The target is a bacterial protein of the endonuclease/exonuclease/phosphatase family, or possibly one domain of it.

Target sequence: MMVVNIHAVNFSLGVDVYSKQLLPIGDQIAHHSGPVIMAGDFNAWSRRRMNALYRFAREMSLRQVRFTDDQRRRAFGRPLDFVFYRGLNVSEASVLVTRASDHNPLLVEFSPGKPDK

Starting nanobody (VHH), numbered sequentially along the chain: QVQLQESGGGLVQAGGSLRLSCAASGSISSGIAMGWYRQAPGKQRELVAVIKGAETDYADSVKGRFTISRDNAKNTVYLQMDSLRPEDTAVYYCNAQYLRPPRIQYWGQGTQVTVSS

Here is the predicted structure of the unmutated complex.
């Protein structure tokens, strides 16, 4: 199983710089045959950044964890934190509301992929 | 500390134009994200447009009619509103925020825009 922790730096020279930060991660994920979790602060505050992130996730065969009552911290109406995965089943996903950080913690429970998944 | 002052609101006929200004005072980084929100009576406040550096984003309802721009020398952000419609009637709020921790936000007092049919 591969786990990727993302902290996207927002010095905002544009979407091209944002997309280039994903390339070396994509090379590692593309060569991995087992389960993958990719999570962290993706700083996708604009439509163009969100589109770049979703395209990357699709190309890596990653799915996004969906949160009921999504209380993730947002910038301009878009969540900053994401959990992407491959080769696992999501059994629980929640956002813990806190004052201890400028981001709310994400709690995700995975189960192993079944032979038919 | 940052203070935001909007101006340029008023009454305008449908199909008309207005230009809103938001002057920022205090210590402000040129890399701060700035934008406009609006709130009509009985409705939730919604994002209209945002600018950070040269990167912009717009709500779908205003794309192609509104243009956000920024004059860094004056610490002022502008919203050019063309082809105004009665549904654009709202209080328009300037917003500034840092997209890195602690992610502090600043709000203006608002300026009324009224579009008559």
């Amino acid at each position: 199983m591969m786990v990727v922790n993302i902290h996207a730096v927002n010095f905002s020279l544009g979407v091209d710089v944002y997309s280039k930060q994903l390339l070396p991660i994509g090379d590692q994920i593309a060569h991995h045959s087992g389960p993958v979790i990719m999570a962290g602060d993706f700083n996708a505050w604009s439509r163009r950044r969100m589109n770049a992130l979703y395209r990357f996730a699709r190309e890596m065969s990653l799915r996004q964890v969906r949160f009921t009552d999504d209380q993730r911290r947002r910038a301009f109406g878009r969540p900053l934190d994401f959990v992407f995965y491959r080769g696992l089943n999501v059994s629980e996903a929640s956002v813990l509301v806190t004052r201890a950080s400028d981001h709310n913690p994400l709690l995700v429970e995975f189960s192993p992929g079944k032979p038919d998944k | 500390q940052v203070q935001l002052q909007e101006s340029g609101g008023g009454l305008v006929q449908a199909g008309g134009s207005l230009r809103l200004s938001c002057a920022a005072s205090g210590s402000i980084s040129s890399g701060i994200a700035m934008g406009w929100y609006r709130q009509a009576p009985g409705k939730q406040r919604e994002l209209v447009a945002v600018i950070k550096g040269a990167e912009t984003d717009y709500a779908d309802s205003v794309k192609g009619r509104f243009t956000i721009s920024r004059d860094n020398a004056k610490n002022t952000v502008y919203l050019q509103m063309d082809s105004l419609r009665p549904e654009d009637t709202a209080v328009y709020y300037c917003n500034a925020q840092y997209l890195r921790p602690p992610r502090i936000q600043y709000w203006g007092q608002g300026t009324q825009v009224t579009v008559s049919s």

All structures and binding effects described here were predicted by a model, not measured in experiments.

## Round 1: CDR2 and CDR3

The binder first received Lys52→Val + Pro101→Arg. The starting design could not be placed reliably on the target, so the old residues had no assignable contacts.

Predicted binding improved, and the variant became the running best. Val52 rested against the target's Phe11, Ser12 and Trp45, while Arg101 formed a salt bridge with target Asp102. A nonpolar side chain beside aromatic rings and a positive charge beside a carboxylate are both favorable pairings, so either may have helped.

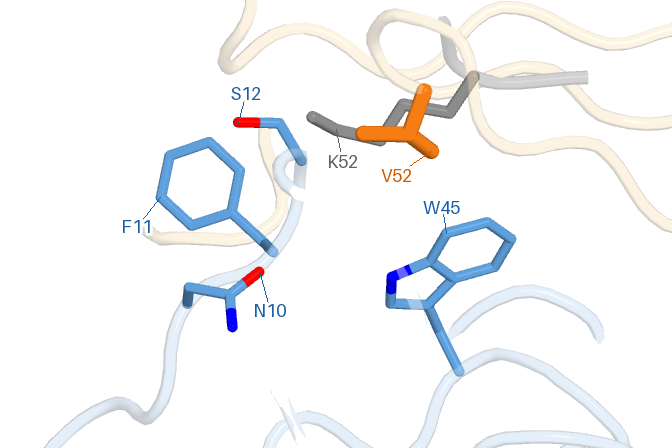
Lys52→Val, with the old side chain in gray, the new one in orange, and target Asn10, Phe11, Ser12 and Trp45 in blue. Only one of the repeated predictions is pictured each time, with dashes for its possible hydrogen bonds; the text goes by what most predictions agree on, which may be fewer bonds.

## Round 2: All three loops

Next came Gly31→Ala + Val52→Gly + Arg100→Phe + Arg101→Phe. Gly31 had grazed target Phe11, Arg100 had leaned on that ring, and Val52 and Arg101 had made the contacts just described.

The combination reduced predicted binding and left no dependable pose. Losing the valine's packing and the salt bridge is a plausible cause, though the four effects cannot be separated.

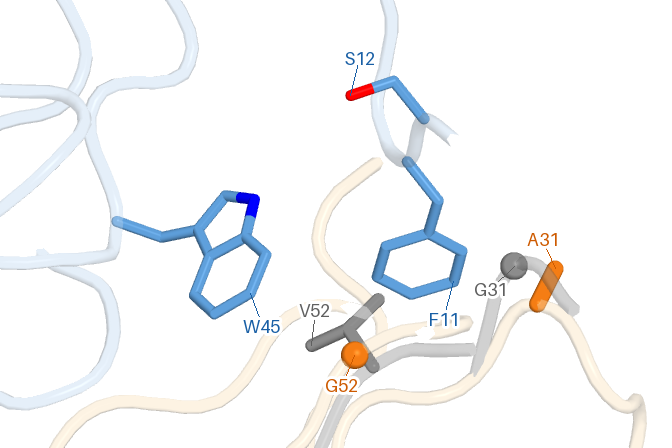
Val52→Gly + Gly31→Ala near target Phe11, Ser12 and Trp45.

## Round 3: Two acids in CDR2

Glu55→Thr + Asp57→Asn replaced two acids with neutral residues. Glu55 had touched target Gly14 and Trp45, hydrogen-bonded to the Gly14 backbone and formed a salt bridge with Arg49. Asp57 had lain against target Ser46 and hydrogen-bonded to the Arg47 backbone.

Predicted binding was greatly reduced, and the binder had no clear placement. The target's Arg47, Arg48 and Arg49 form a positive helical stretch, which probably favors acidic partners.

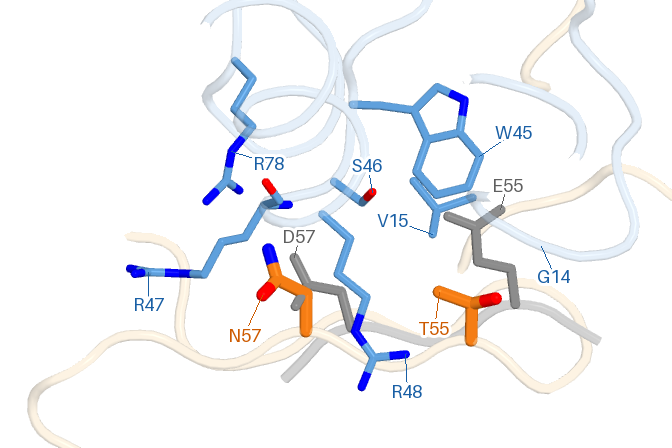
Glu55→Thr + Asp57→Asn beside target Gly14, Trp45, Ser46, Arg47 and Arg48.

## Round 4: CDR1 and the start of CDR3

This round tried Ile28→Leu + Gly31→Ser + Gln97→Thr + Tyr98→Asn. Gly31 had only brushed target Phe11, and Gln97 target Arg74, Ala75 and Phe76. The other two had no lasting contact.

With predicted binding improved, all four were carried forward. Ser31 now packed against target Phe11, Thr97 skimmed Phe76, and binder positions 28 and 98 stayed off the interface. Giving position 31 a small side chain may have helped, but that change was not isolated.

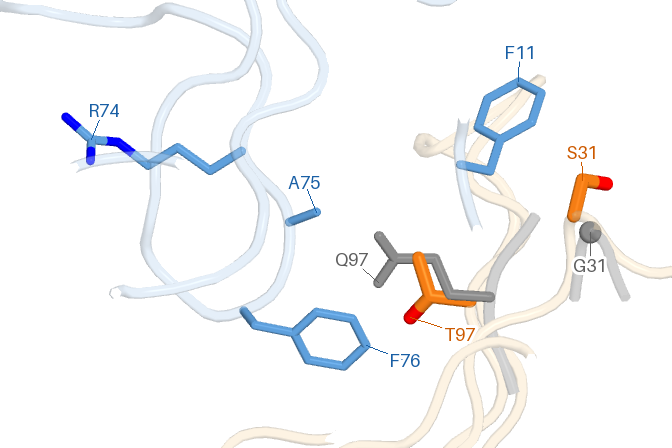
Gln97→Thr + Gly31→Ser with target Phe11, Arg74, Ala75 and Phe76.

## Round 5: Four starting residues

Leu28→Ile + Val52→Lys + Thr97→Gln + Arg101→Pro returned four positions to their starting identities. Leu28 had made no steady contact and Thr97 had skimmed target Phe76. Val52 had met target Phe11, Ser12 and Trp45, and Arg101 had paired with Asp102.

Predicted binding was reduced. Lys52 touched only target Trp45, and Pro101 met Asp102 without a salt bridge. These and other losses apparently outweighed new contacts, including Gln97 against target Ala75 and Phe76 and a salt bridge from binder Arg103 to target Asp41.

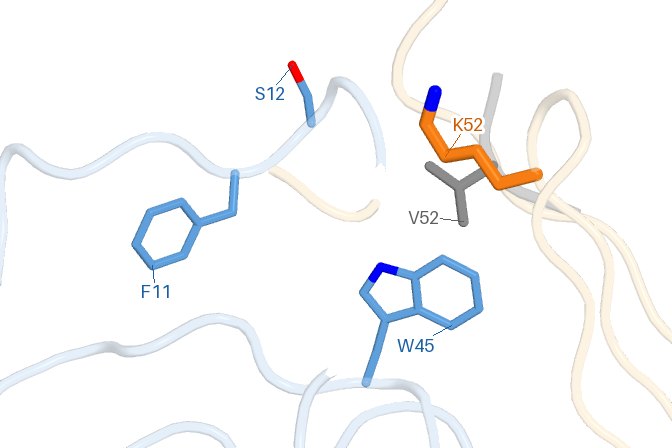
Val52→Lys beside target Phe11, Ser12 and Trp45.

## Round 6: Positions 99 and 100

The mutations were Leu99→Arg + Arg100→Tyr. Both old residues had rested on target Phe11, and Leu99 on Trp45 as well.

A large reduction in predicted binding followed, with no reliable pose. Leucine suits a site between aromatic rings, where arginine would probably pay to bury its charge, although the tyrosine may also have contributed.

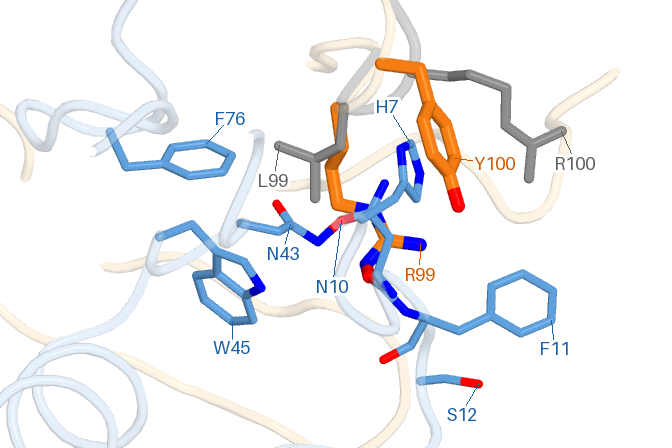
Leu99→Arg + Arg100→Tyr near target Phe11, Asn43, Trp45 and Phe76.

## Round 7: Charges across the loops

Ser31→Lys + Ala33→Glu + Glu55→Ile + Arg103→Tyr altered four charges. Ser31 had touched target Phe11, Ala33 had touched Phe76, and Glu55 had bridged to Arg49. Binder Arg103 had lain along target Arg73 and Arg99, hydrogen-bonding to the backbone of Thr98, Arg99 and Ser101.

Predicted binding was sharply reduced, and the complex could not be modelled with confidence. Removing two polar anchors could explain this, as could placing an acid against target Phe76.

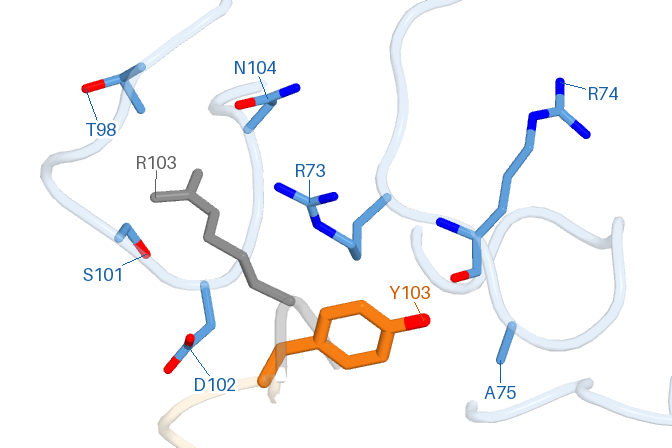
Arg103→Tyr, with the variant laid onto the earlier pose, near target Arg73, Thr98, Ser101 and Asp102.

## Round 8: Position 53 and CDR3

The next variant carried Gly53→Leu + Arg100→Val + Pro102→Tyr + Arg103→Gln. Gly53 had grazed target Ser12, Arg100 had leaned on Phe11, and Pro102 had sat among target Arg73, Leu80 and His103. Arg103 had held the target backbone.

These mutations reduced predicted binding. Leu53 reached target Ser12 and Leu13, and Tyr102 hydrogen-bonded to Asn43. However, Val100 and Gln103 made only glancing contacts, and binder Leu99 left target Trp45. The additions seemingly did not repay the losses.

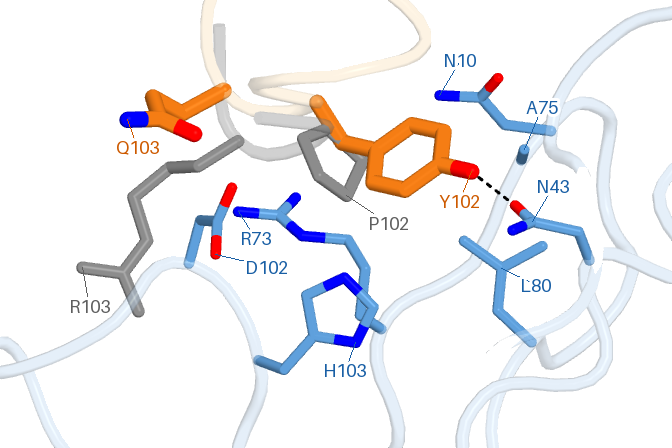
Pro102→Tyr + Arg103→Gln among target Asn43, Arg73, Leu80, Asp102 and His103.

## Round 9: Positions 52 and 57

Val52→Ile + Asp57→Leu changed the valine lying against target Phe11, Ser12 and Trp45, and the aspartate that met target Ser46 and the Arg47 backbone.

Predicted binding was much reduced, and no trustworthy pose emerged. A leucine side chain can neither hydrogen-bond nor complement nearby arginines, which makes it a likely cause, but isoleucine's extra bulk cannot be excluded.

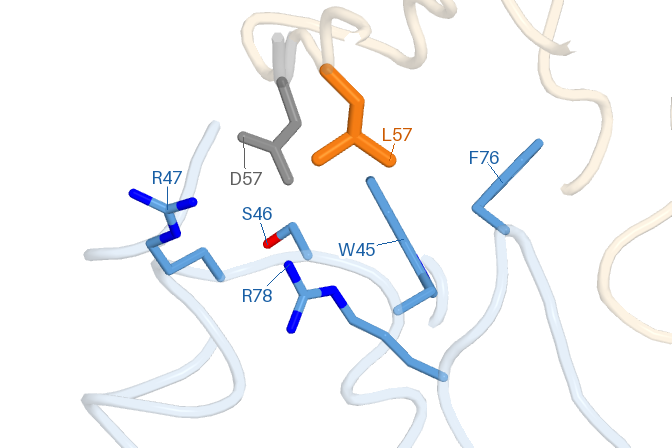
Asp57→Leu near target Trp45, Ser46, Arg47, Phe76 and Arg78.

## Round 10: Four scattered positions

This round combined Ser31→Gly + Ala54→Val + Thr97→Phe + Pro102→Glu. Ser31 had packed against target Phe11, and Pro102 against Arg73, Leu80 and His103. Ala54 and Thr97 had brushed target Ser12 and Phe76, respectively.

The result was reduced predicted binding. Gly31 and Phe97 touched only lightly, Val54 and Glu102 had no steady partner, and binder Arg101 lost its salt bridge. Proline restricts the backbone, so its removal may have loosened CDR3.

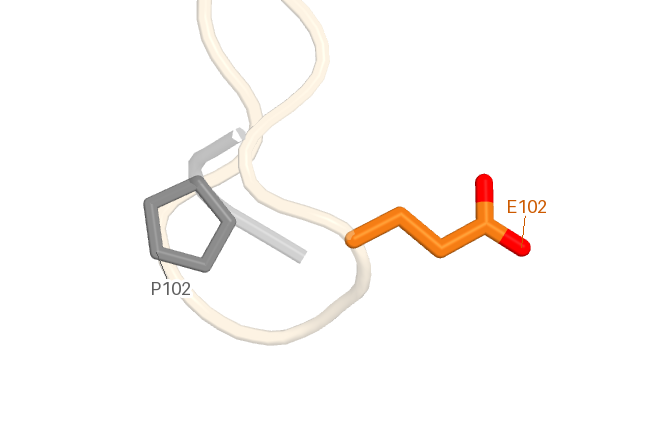
Pro102→Glu, with the old binder laid onto the new pose and no target residue close enough to draw.

## Round 11: Positions 33 and 100

Ala33→Val + Arg100→Tyr replaced residues that had rested on target Phe76 and Phe11, respectively.

Predicted binding was reduced. Both new residues kept those partners, but binder Ser31 lost target Phe11, Leu99 traded Trp45 for Phe76, and Glu55 lost its bond to the Gly14 backbone, suggesting a shifted fit. Because a pose survived with Tyr100 here, Leu99→Arg looks the more disruptive mutation of round 6.

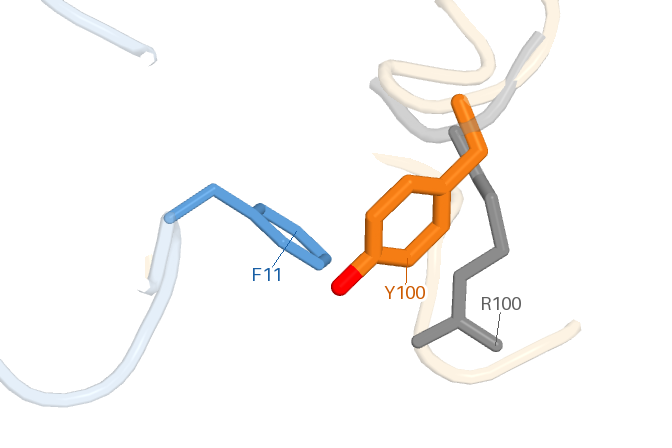
Arg100→Tyr beside target Phe11.

## Round 12: Glycine at 33

Ala33→Gly, made alone, removed a methyl group from a residue packed against target Phe76.

Predicted binding improved, giving a new running best. Gly33 scarcely reached the ring, while binder Thr97 now packed against it. The extra room probably let target Phe76 settle against CDR3.

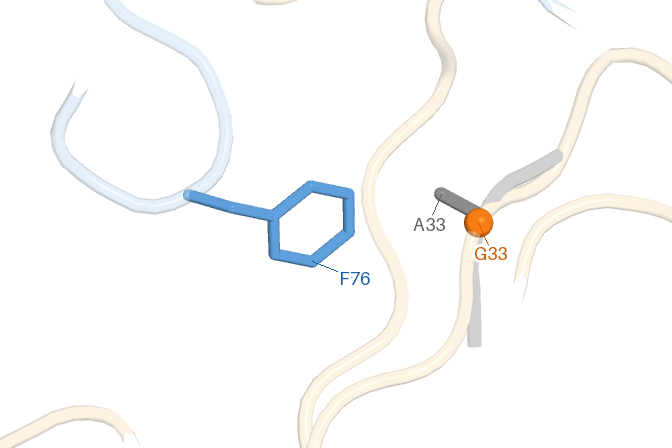
Ala33→Gly beside target Phe76.

## Round 13: Two CDR3 arginines

Next was Arg101→Lys + Arg103→Trp. Arg101 had formed the salt bridge with target Asp102. Arg103 had contacted target Arg73, Arg99 and Asp102 and hydrogen-bonded to the backbone of Arg99 and Ser101.

The pair reduced predicted binding. Lys101 touched target Asp102 without a salt bridge, and Trp103 met Arg73 and Asp102 without the backbone bonds. Arginine's broad, hydrogen-donating tip may matter here beyond its charge, even with like charges close to position 103.

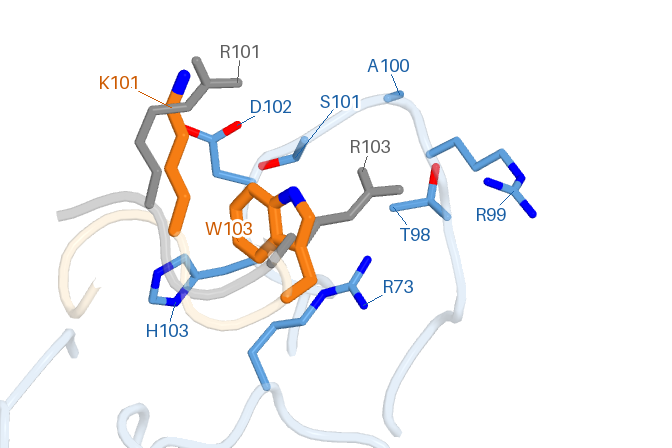
Arg101→Lys + Arg103→Trp near target Arg73, Arg99, Ser101 and Asp102.

## Round 14: Positions 30 and 55

The mutations were Ser30→Leu + Glu55→Asp. Ser30 had grazed target Phe11 and Ser12. Glu55 had touched target Gly14, Val15 and Trp45, with a hydrogen bond to Ser46 and a salt bridge to Arg49.

Predicted binding was greatly reduced. Leu30 packed against target Phe11, which binder Ser31 lost. Asp55 kept target Trp45 but paired with Arg48 instead. Aspartate is one carbon shorter, so reach may matter as well as charge, though Leu30 could share the blame.

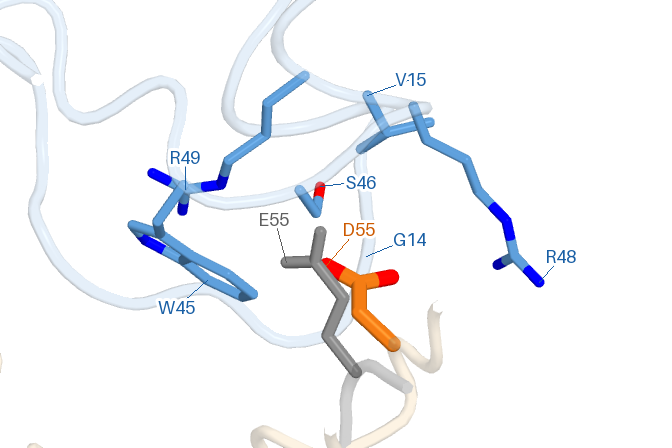
Glu55→Asp among target Gly14, Val15, Trp45, Ser46, Arg48 and Arg49.

## Round 15: Two aromatic residues

Ser31→Tyr + Glu55→Trp replaced the serine on target Phe11 and the glutamate spanning target Gly14, Trp45 and Arg49.

The reduction in predicted binding was large, and no pose could be assigned. Tryptophan cannot supply the salt bridge, and either bulky ring may have crowded its site.

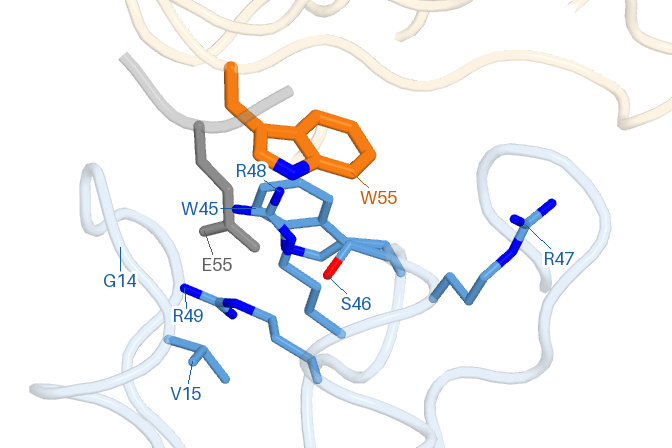
Glu55→Trp near target Gly14, Val15, Trp45, Ser46 and Arg49.

## Round 16: Leucine at 33

Gly33→Leu added a side chain where glycine had lightly touched target Phe76.

This mutation alone strongly reduced predicted binding, although Leu33 packed against target Trp45 and Phe76. More contact need not mean a better fit. Glycine had outperformed alanine, and variants with valine or glutamate had also fared worse, suggesting that this position needs to leave space.

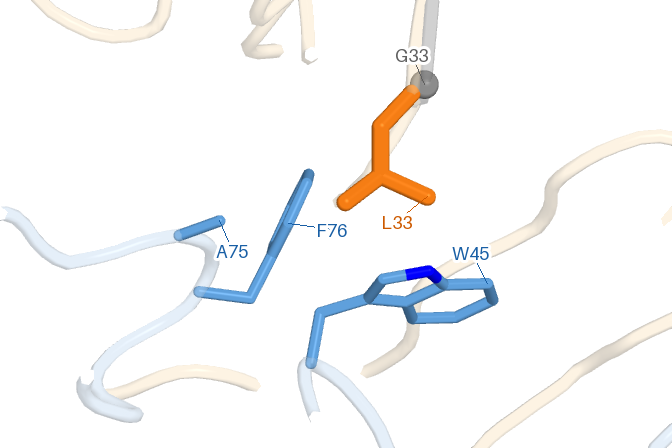
Gly33→Leu beside target Trp45, Ala75 and Phe76.

## Round 17: Positions 34 and 97

Met34→Ile + Thr97→His changed two neighbors of target Phe76. Met34 had brushed it, and Thr97 had packed against it.

Predicted binding improved, and both joined the running best. Ile34 remained marginal, while His97 lay against target Ala75 and Phe76. Its flat ring may cover that loop better, although neither mutation was tested alone. The gain came despite lost hydrogen bonds to target Ser46 and the Ser101 backbone.

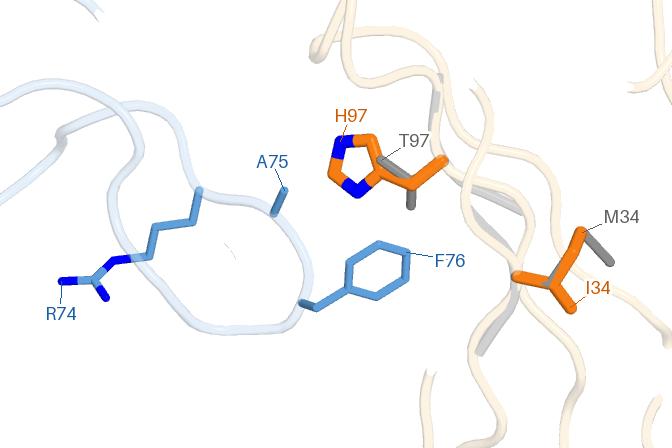
Met34→Ile + Thr97→His near target Arg74, Ala75 and Phe76.

## Round 18: Positions 33 and 101

Gly33→Leu + Arg101→Pro replaced the glycine skimming target Phe76 and the arginine paired with target Asp102.

Predicted binding was severely reduced, leaving no credible pose. Crowding at position 33 and the missing salt bridge probably both contributed, in keeping with rounds 16 and 5.

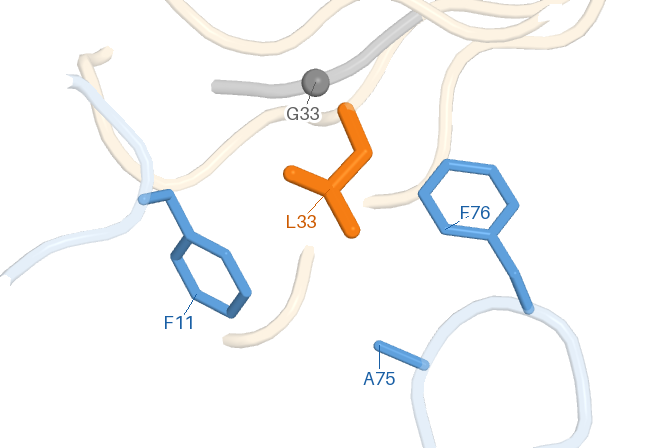
Gly33→Leu with target Phe11, Ala75 and Phe76.

## What the target favors

The overall best design came from round 17, with predicted binding greatly improved over the start and a confidently modelled interface. It carried Ile28→Leu + Gly31→Ser + Ala33→Gly + Met34→Ile + Lys52→Val + Gln97→His + Tyr98→Asn + Pro101→Arg.

Final sequence: QVQLQESGGGLVQAGGSLRLSCAASGSLSSSIGIGWYRQAPGKQRELVAVIVGAETDYADSVKGRFTISRDNAKNTVYLQMDSLRPEDTAVYYCNAHNLRRPRIQYWGQGTQVTVSS

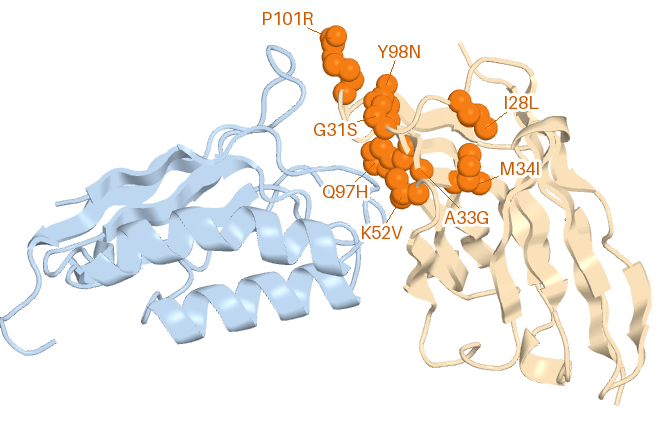
The final complex, with the target in pale blue, the binder in pale orange and side chains that differ from the start as orange spheres.

The predictions favor modestly sized, mostly nonpolar side chains on the target's aromatic patch of Phe11, Trp45 and Phe76. Binder Leu47, Val50, Val52 and Leu99 supplied these, with Ser31, His97 and Arg100 packing alongside. Glycine at binder position 33 has the clearest support, because only that position was mutated alone.

Facing the target's Arg47 to Arg49, the predictions favor acids. Binder Glu55 reached target Arg49 and the Gly14 backbone, Asp57 hydrogen-bonded to the Arg47 backbone, and framework Asp60 formed a salt bridge with Arg47. In CDR3, they favor arginine at 101 for target Asp102, proline at 102 against target Arg73, Leu80 and His103, and arginine at 103 to bond with the target backbone around Thr98.

They argue against bulk at binder position 33 and, less certainly, against charge at 52 or 99, shortening Glu55, neutralizing Glu55 or Asp57, and replacing the Arg101 to Arg103 segment, even when the replacement makes new contacts.